The target is shikimate kinase from Planctomycetota.

Target sequence: MAHIALIGLPGSGKSTLGPLLGEALQAPFLDVDKVLEQSSGSTPRQWVEDLDWETFRSAESVVLASLHRNLEMSESLVLGCGGGIVEAAENRLILEKWQCVWLDAADEILVDRTCDSDRPDHPGISPRDVPRVLRAQREKWYRQLGGEAVDTSNLNPEEVLAIIMKRWGI

Starting binder sequence: SRELIRARRALIIEALRQLLQAAGNDDYDIEEARRNLRDLLADLRRLRRSSSDDDDDRRRRRRRR

The predicted pose of the binder on its target:
Amino acid sequence: MAHIALIGLPGSGKSTLGPLLGEALQAPFLDVDKVLEQSSGSTPRQWVEDLDWETFRSAESVVLASLHRNLEMSESLVLGCGGGIVEAAENRLILEKWQCVWLDAADEILVDRTCDSDRPDHPGISPRDVPRVLRAQREKWYRQLGGEAVDTSNLNPEEVLAIIMKRWGI
Amino acid sequence: SRELIRARRALIIEALRQLLQAAGNDDYDIEEARRNLRDLLADLRRLRRSSSDDDDDRRRRRRRR
Repeated sequence: MAHIALIGLPGSGKSTLGPLLGEALQAPFLDVDKVLEQSSGSTPRQWVEDLDWETFRSAESVVLASLHRNLEMSESLVLGCGGGIVEAAENRLILEKWQCVWLDAADEILVDRTCDSDRPDHPGISPRDVPRVLRAQREKWYRQLGGEAVDTSNLNPEEVLAIIMKRWGI
Repeated sequence: SRELIRARRALIIEALRQLLQAAGNDDYDIEEARRNLRDLLADLRRLRRSSSDDDDDRRRRRRRR
């Protein structure tokens, strides 16, 4: 039984690879931020713009903790995690119990993949600089949880899936 | 006020926790719980707008002393 959490910066490929990995494992794929959106009626952008980052992060943590608590030992599940989920220590403690897969890509590819997204803004940071700044803040935690990144810059989804399955023996 | 906004954040997070914890309970009205969470979110949005207005009325607050 596999409990897999996809982590990494926005645009790294979690939303593409998550469903494919779930299909290959005959397991559900859940996106943590989509679960929050479906439960609350508010998107991540709305949470941050209408409330604040602190409240959004707390809500994200509540969803992750709920999914972890309700997961049966005999069930498989693939989670797609928002890029910032690793910033909260309580989330990192939960994720240490998961098989974390760190997906990454070159900064310019991350910018291209996210340029039309409805993700929250980062005040004081140009969109072109967002991957560089977030990487500097978060890379240590992605590495701690997931080891070596799987670089999605120049691989098609099937190639990335094959690497993931080989590395994690699935 | 900041204290009121902070207290409302705690209510929102607790309402979300309760909704998610009870999702598998057949006797629980999940739709009512979801509506309650959404109402709390709307209330916080109103409080943040009022807090912005209160900053402009800082002069009145200072005169209370």

All structures and outcomes below are computed predictions, and none has been tested experimentally.

## Round 1: R9S/L16A

The binder mutations R9S/L16A give much lower predicted affinity than the starting design. In the parent's first helix, R9 forms salt bridges with target D52 and E54 and a hydrogen bond to T55, while L16 rests against target L36, A59 and V62. The variant cannot be placed reliably. Losing the charge, the hydrophobic bulk or both could be responsible.

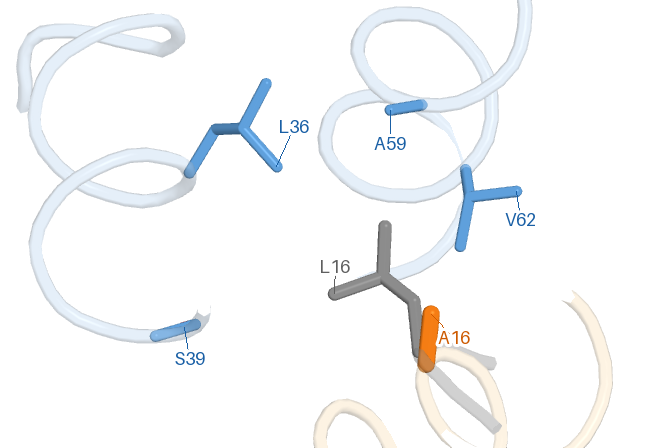
L16A near target L36, S39, A59 and V62, with the variant laid onto the parent's pose (old side chain gray, new orange, target residues blue). These views use one predicted model apiece and draw its polar contacts as dashes; the text counts only contacts that most of the models share.

## Round 2: I13L/L41M

With I13L/L41M, predicted binding is improved, and this variant becomes the parent. Leucine 13 keeps the isoleucine's contacts with target S58 and A59 and also reaches V62. In the second helix, methionine 41 extends from target W47 to L51. Either may fit the nonpolar surface better, apparently outweighing a lost hydrogen bond from binder R38 to the target S40 backbone.

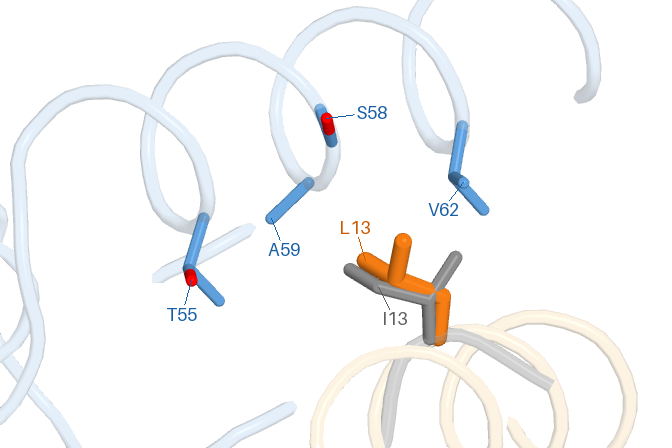
I13L with target T55, S58, A59 and V62.

## Round 3: L37H/M41L/R45K/R48W

The L37H/M41L/R45K/R48W variant comes out far behind in the prediction. H37 gives up the leucine's contact with target S40, and L41 touches S40 in place of L51. K45 moves toward target S42, W47 and L51, abandoning the salt bridge to D50. W48 loses both the salt bridge to target D52 and the hydrogen bond to the L51 backbone. Weaker pairing with this acidic patch is one plausible cause.

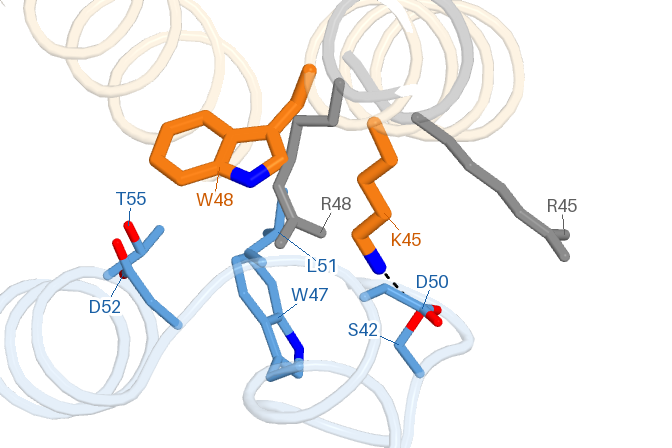
R48W and R45K near target W47, D50, L51 and D52, with the parent laid onto the new pose.

## Round 4: A23E/R64Q

A23E/R64Q leaves predicted binding essentially unchanged, and the parent is retained. Glutamate 23, in the first helix, adds a hydrogen bond to target S39 that alanine cannot make. Position 64, in the binder's tail, has no lasting target contact with either residue. The new bond may do little more than replace bonds to water.

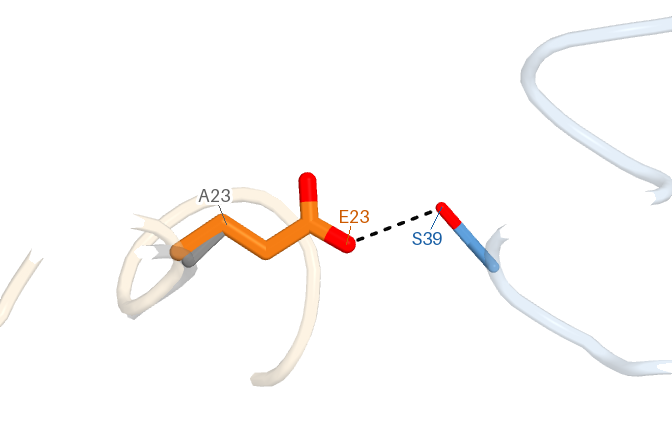
A23E with target S39.

## Round 5: L19I/R38V/M41E/L44F

Predicted affinity is lower for L19I/R38V/M41E/L44F. Binder I19 still meets target S39, F44 still meets L51, and V38 drops contacts that were already marginal. E41 loses target W47 and brings a carboxylate to the nonpolar L51, probably an unfavorable exchange. Binder R48 also trades its salt bridge with target D52 for a hydrogen bond to the D50 backbone.

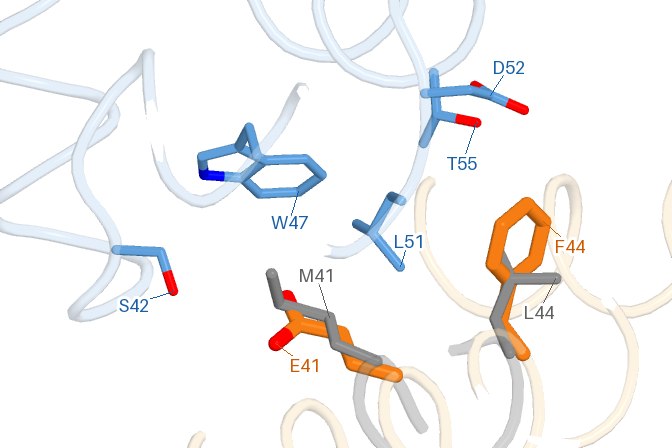
M41E and L44F near target W47, L51 and D52.

## Round 6: L13D/L16H/R17I/L19P

L13D/L16H/R17I/L19P ranks far lower than the parent, and no dependable pose emerges. In the parent, binder L13, L16 and R17 converge on target V62, and L19 lies against S39. Aspartate and histidine make this face of the first helix more polar, while proline lacks the backbone NH needed to continue a helix. Both effects could contribute.

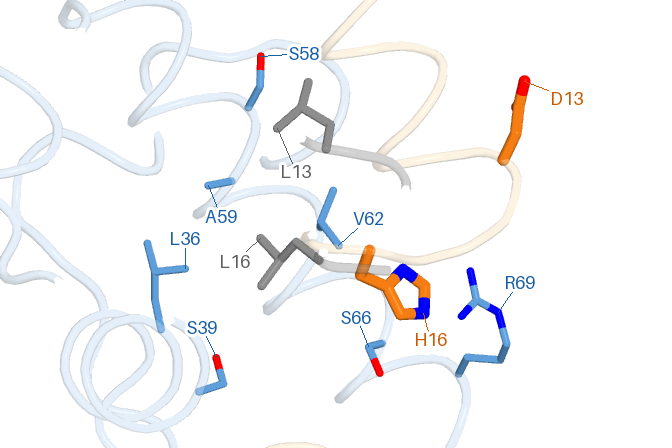
L16H and L13D near target L36, S58, A59 and V62.

## Round 7: L16F/M41F

The L16F/M41F variant is predicted to bind much more weakly. F16 keeps the leucine's partners and adds target S39, S40, W47 and V63, while F41 touches W47 and L51 as methionine does. However, binder R9 no longer nestles against target T55, and binder L20 leaves S66. The rigid rings may crowd the interface, so touching more residues need not mean a better fit.

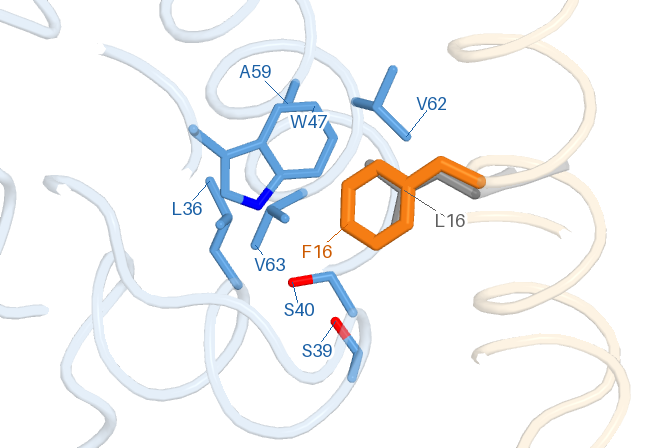
L16F with target L36, S39, S40, W47, A59, V62 and V63.

## Round 8: L16V/L37A

For L16V/L37A, predicted binding is sharply reduced, and the binder's placement becomes uncertain. In the parent, L16 spans target L36, A59 and V62, and L37 covers target S40. Both replacements are nonpolar but shorter, so they may leave gaps. Valine is also less favorable than leucine in a helix.

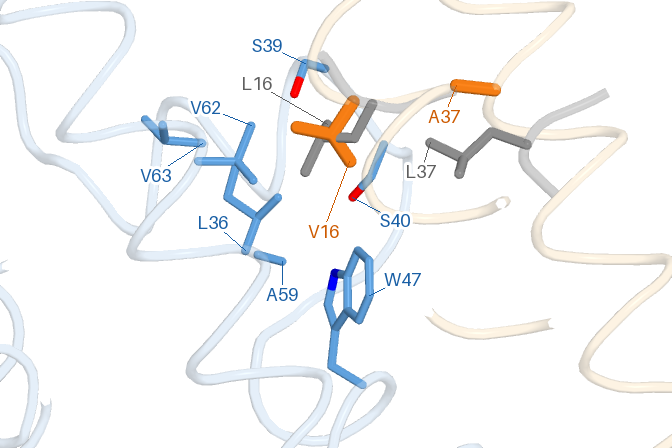
L16V and L37A near target L36, S40, A59 and V62.

## Round 9: R17V/R34S/M41F/R45Y

R17V/R34S/M41F/R45Y falls far behind the parent in the prediction and yields no trustworthy pose. It removes the arginines that lean on target V62 (R17), hydrogen-bond to the S39 backbone (R34) and pair with D50 (R45). It also puts a ring in place of the flexible methionine beside target W47 and L51. These effects cannot be separated.

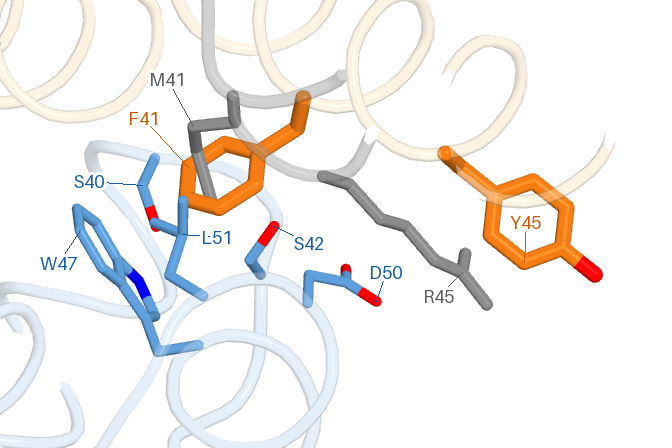
M41F and R45Y near target W47, D50 and L51.

## Round 10: L44F/D57I/R60P/R62F

L44F/D57I/R60P/R62F is predicted to bind more tightly and is carried forward. F44, in the second helix, touches target D52 as well as L51, while the three tail positions make no persistent target contact before or after. The pose shifts, bringing binder I12 against target L51 and taking binder L19 off S39. Better coverage around target L51 may explain the gain, although indirect tail effects remain possible. L44F also appears in round 5, where its companions may mask any benefit.

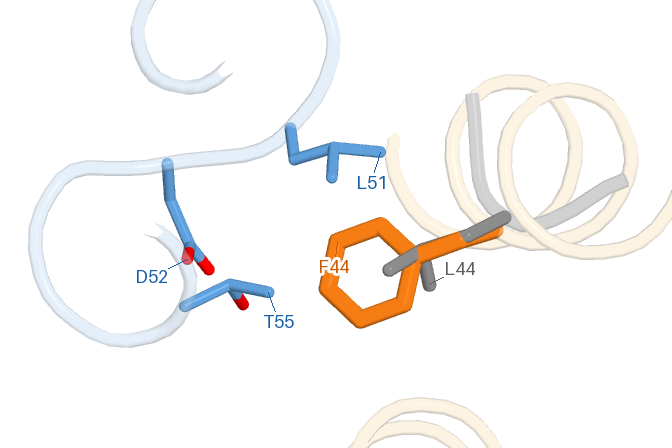
L44F with target L51, D52 and T55.

## Round 11: A23E/R45K

A23E/R45K comes out ahead in the prediction and becomes the parent. E23 again hydrogen-bonds to target S39. By this point binder R45 only grazes target D50 and L51, whereas lysine forms a salt bridge with D50. The pose shifts again, returning binder L19 to target S39 and separating I12 from target L51. The salt bridge is a plausible contributor, but context seems to matter: K45 misses D50 in round 3, and E23 brings no evident gain in round 4.

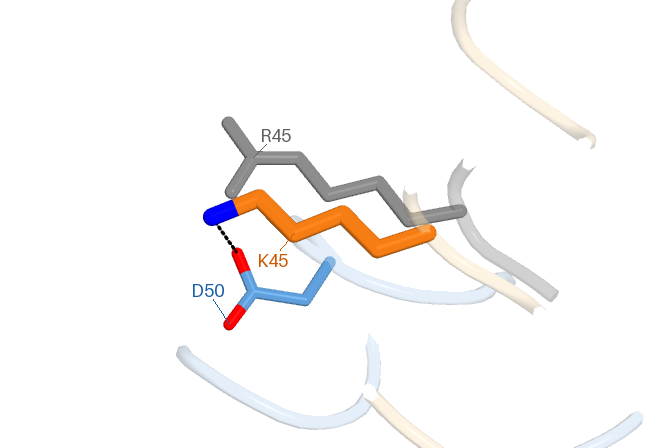
R45K with target D50.

## Round 12: R9A/L16Y/E23Q/F44I

Predicted affinity drops steeply with R9A/L16Y/E23Q/F44I. A9 still touches target T55 but cannot form salt bridges with D52 and E54. Y16 leaves target A59, gains S40 and V63, and hydrogen-bonds to S39, which binder Q23 now only brushes. I44 retains target L51 but not D52. In the shifted pose, binder R34 also loses its bond to the target S39 backbone. Lost charge pairing and crowding at position 16 are both likely factors.

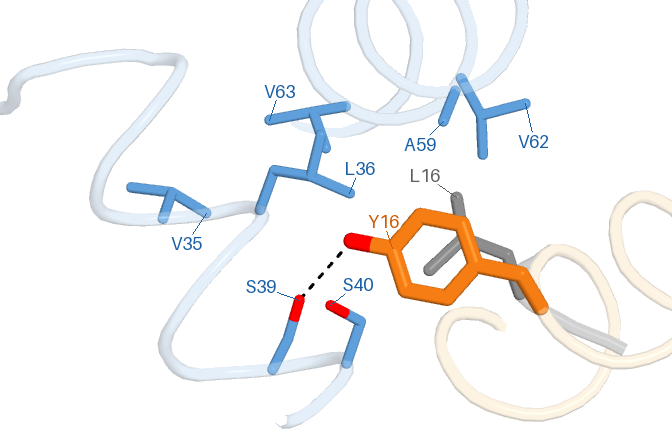
L16Y near target L36, S39, S40, A59, V62 and V63.

## Round 13: R64Q/R65P

R64Q/R65P ranks about level with the parent, which stays in place. Q64 remains clear of the target. P65, unlike the arginine it replaces, touches target H122 and L134 and makes a backbone hydrogen bond to R138. These contacts lie outside the main site and, coming from the end of a presumably mobile tail, may be transient.

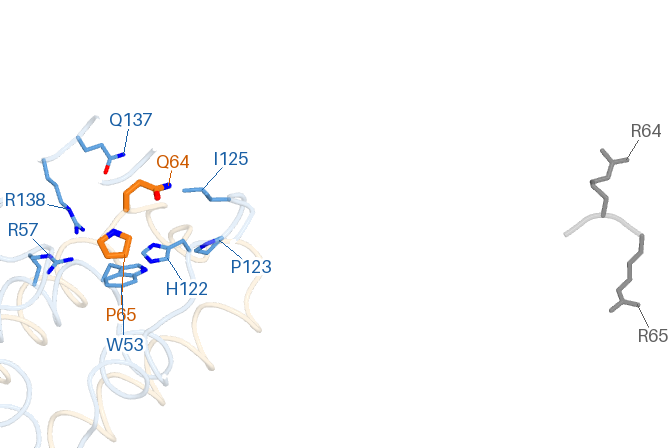
R65P and R64Q near target H122, P123, Q137 and R138, with the parent laid onto the new pose.

## Round 14: L13Y/L20N

With L13Y/L20N, predicted binding is greatly reduced, and no convincing pose is found. The parent's L13 lies against target S58, A59 and V62, and its L20 against V62, V63 and S66. Tyrosine may be too large for the first site, and asparagine too polar for the valines of the second.

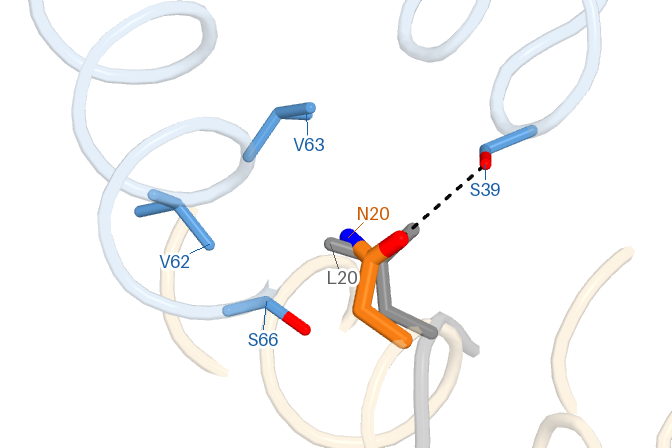
L20N with target S39, V62, V63 and S66.

## Round 15: L20Y/E23R

The L20Y/E23R variant is predicted to bind more weakly. Y20 preserves the leucine's contacts, adds target V35 and takes over hydrogen bonding to S39, while R23 has no stable partner on the target. The contacts alone do not explain the decline, though the ring may fit less comfortably than leucine.

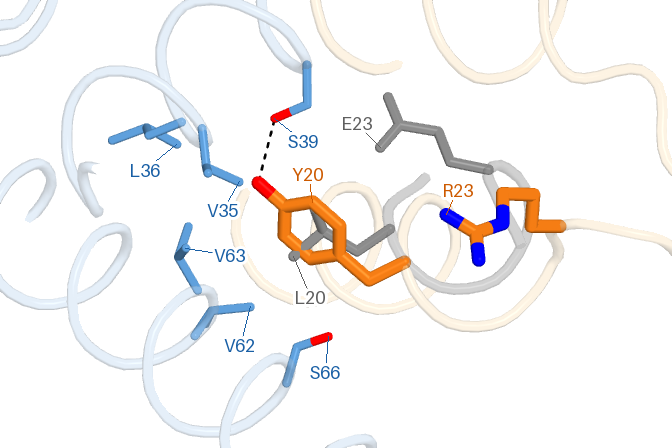
L20Y and E23R near target V35, S39, V62, V63 and S66.

## Round 16: R34Q/M41L

R34Q/M41L ranks far below the parent. The shorter Q34 loses the hydrogen bond to the target S39 backbone, and L41 again exchanges target L51 for S40. Binder R38 and F44 gain contacts, but binder L13, E23 and K45 lose their links to target V62, S39 and D50, respectively. The disturbance thus spans both helices. Round 2 also points toward methionine at position 41, though no variant isolates it.

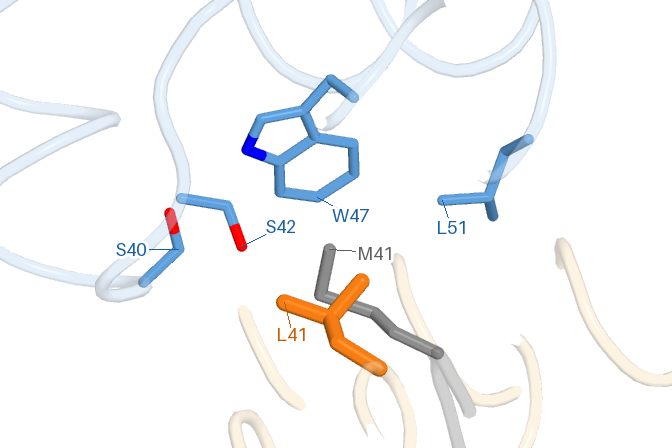
M41L with target S40, S42, W47 and L51.

## Round 17: L16Q/R17A

Predicted affinity is lower with L16Q/R17A. Q16 keeps target L36, reaches W47 and hydrogen-bonds to S39, but leaves A59 and V62. A17 is almost out of reach of target V62, and binder E23 loses its bond to S39. New contacts from binder I12 and R34 apparently do not make up for uncovering the valine. Glutamine's flexibility and new bond may explain why the decline is milder than for the other position 16 variants.

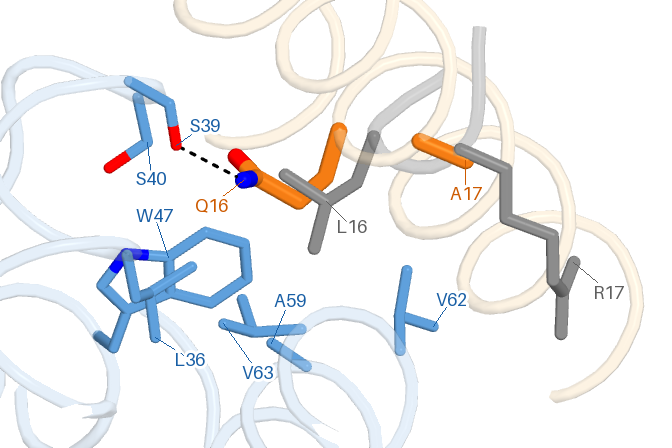
L16Q and R17A near target L36, S39, W47, A59 and V62.

## Round 18: I12V/R64Q

I12V/R64Q is predicted to bind more tightly and replaces the parent. Although smaller than isoleucine, V12 touches target L51 as well as W47, perhaps by letting the first helix settle differently. Binder L13 loses target V62, and binder R48 loses its salt bridge to D52. Q64 remains unengaged and also occurs in the neutral rounds 4 and 13, making I12V the likelier contributor, although it is never tested alone.

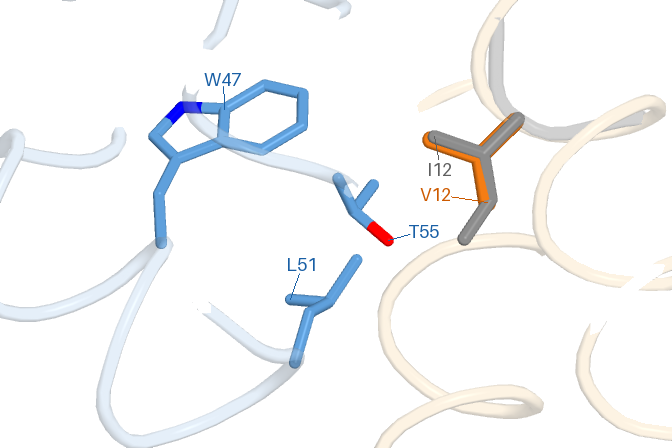
I12V with target W47, L51 and T55.

## Final design and target preferences

The round 18 variant is the best overall, with much higher predicted affinity than the start. It carries I12V/I13L/A23E/L41M/L44F/R45K/D57I/R60P/R62F/R64Q, and its interface is predicted with confidence.

Final binder sequence: SRELIRARRALVLEALRQLLQAEGNDDYDIEEARRNLRDLMADFKRLRRSSSDDDDIRRPRFRQR

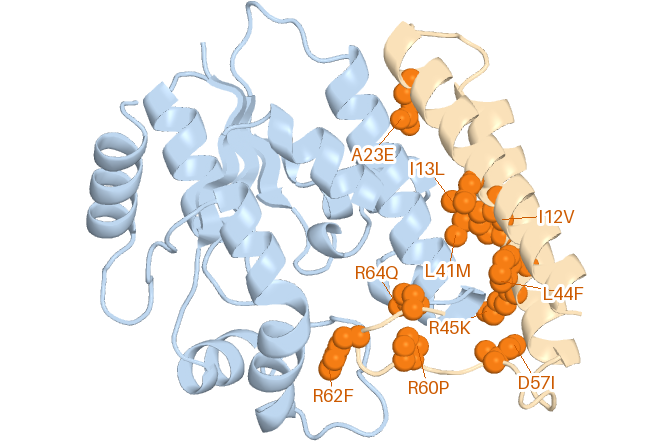
The final complex, with the target pale blue, the binder pale orange and side chains that differ from the start as orange spheres.

Because every round combines mutations, preferences at single positions are inferences. The predictions favor leucines at binder positions 13, 16 and 20, along the target surface formed by L36, S58, A59, V62, V63 and S66. Position 16 appears especially selective, since every variant with a smaller, aromatic or polar residue there ranks lower. Around target W47 and L51, the favored combination is a compact V12, a flexible M41 and an aromatic F44. Binder R17, L19 and L37 complete the packing against target V62, S39 and S40, respectively.

At the edges, the predictions favor positive charge facing the target's acids, with binder R9 at D52 and E54 and binder K45 at D50. Binder R48 and R34 provide long hydrogen-bond donors for the target backbone at L51 and S39, and binder E23 bonds to S39.

The predictions argue against large rings at binder positions 13, 16, 20 and 41, polar residues or proline on the first helix's nonpolar face, and removal of the basic anchors. Extra contacts from oversized side chains or the tip of the tail bring no predicted gain by their mere presence.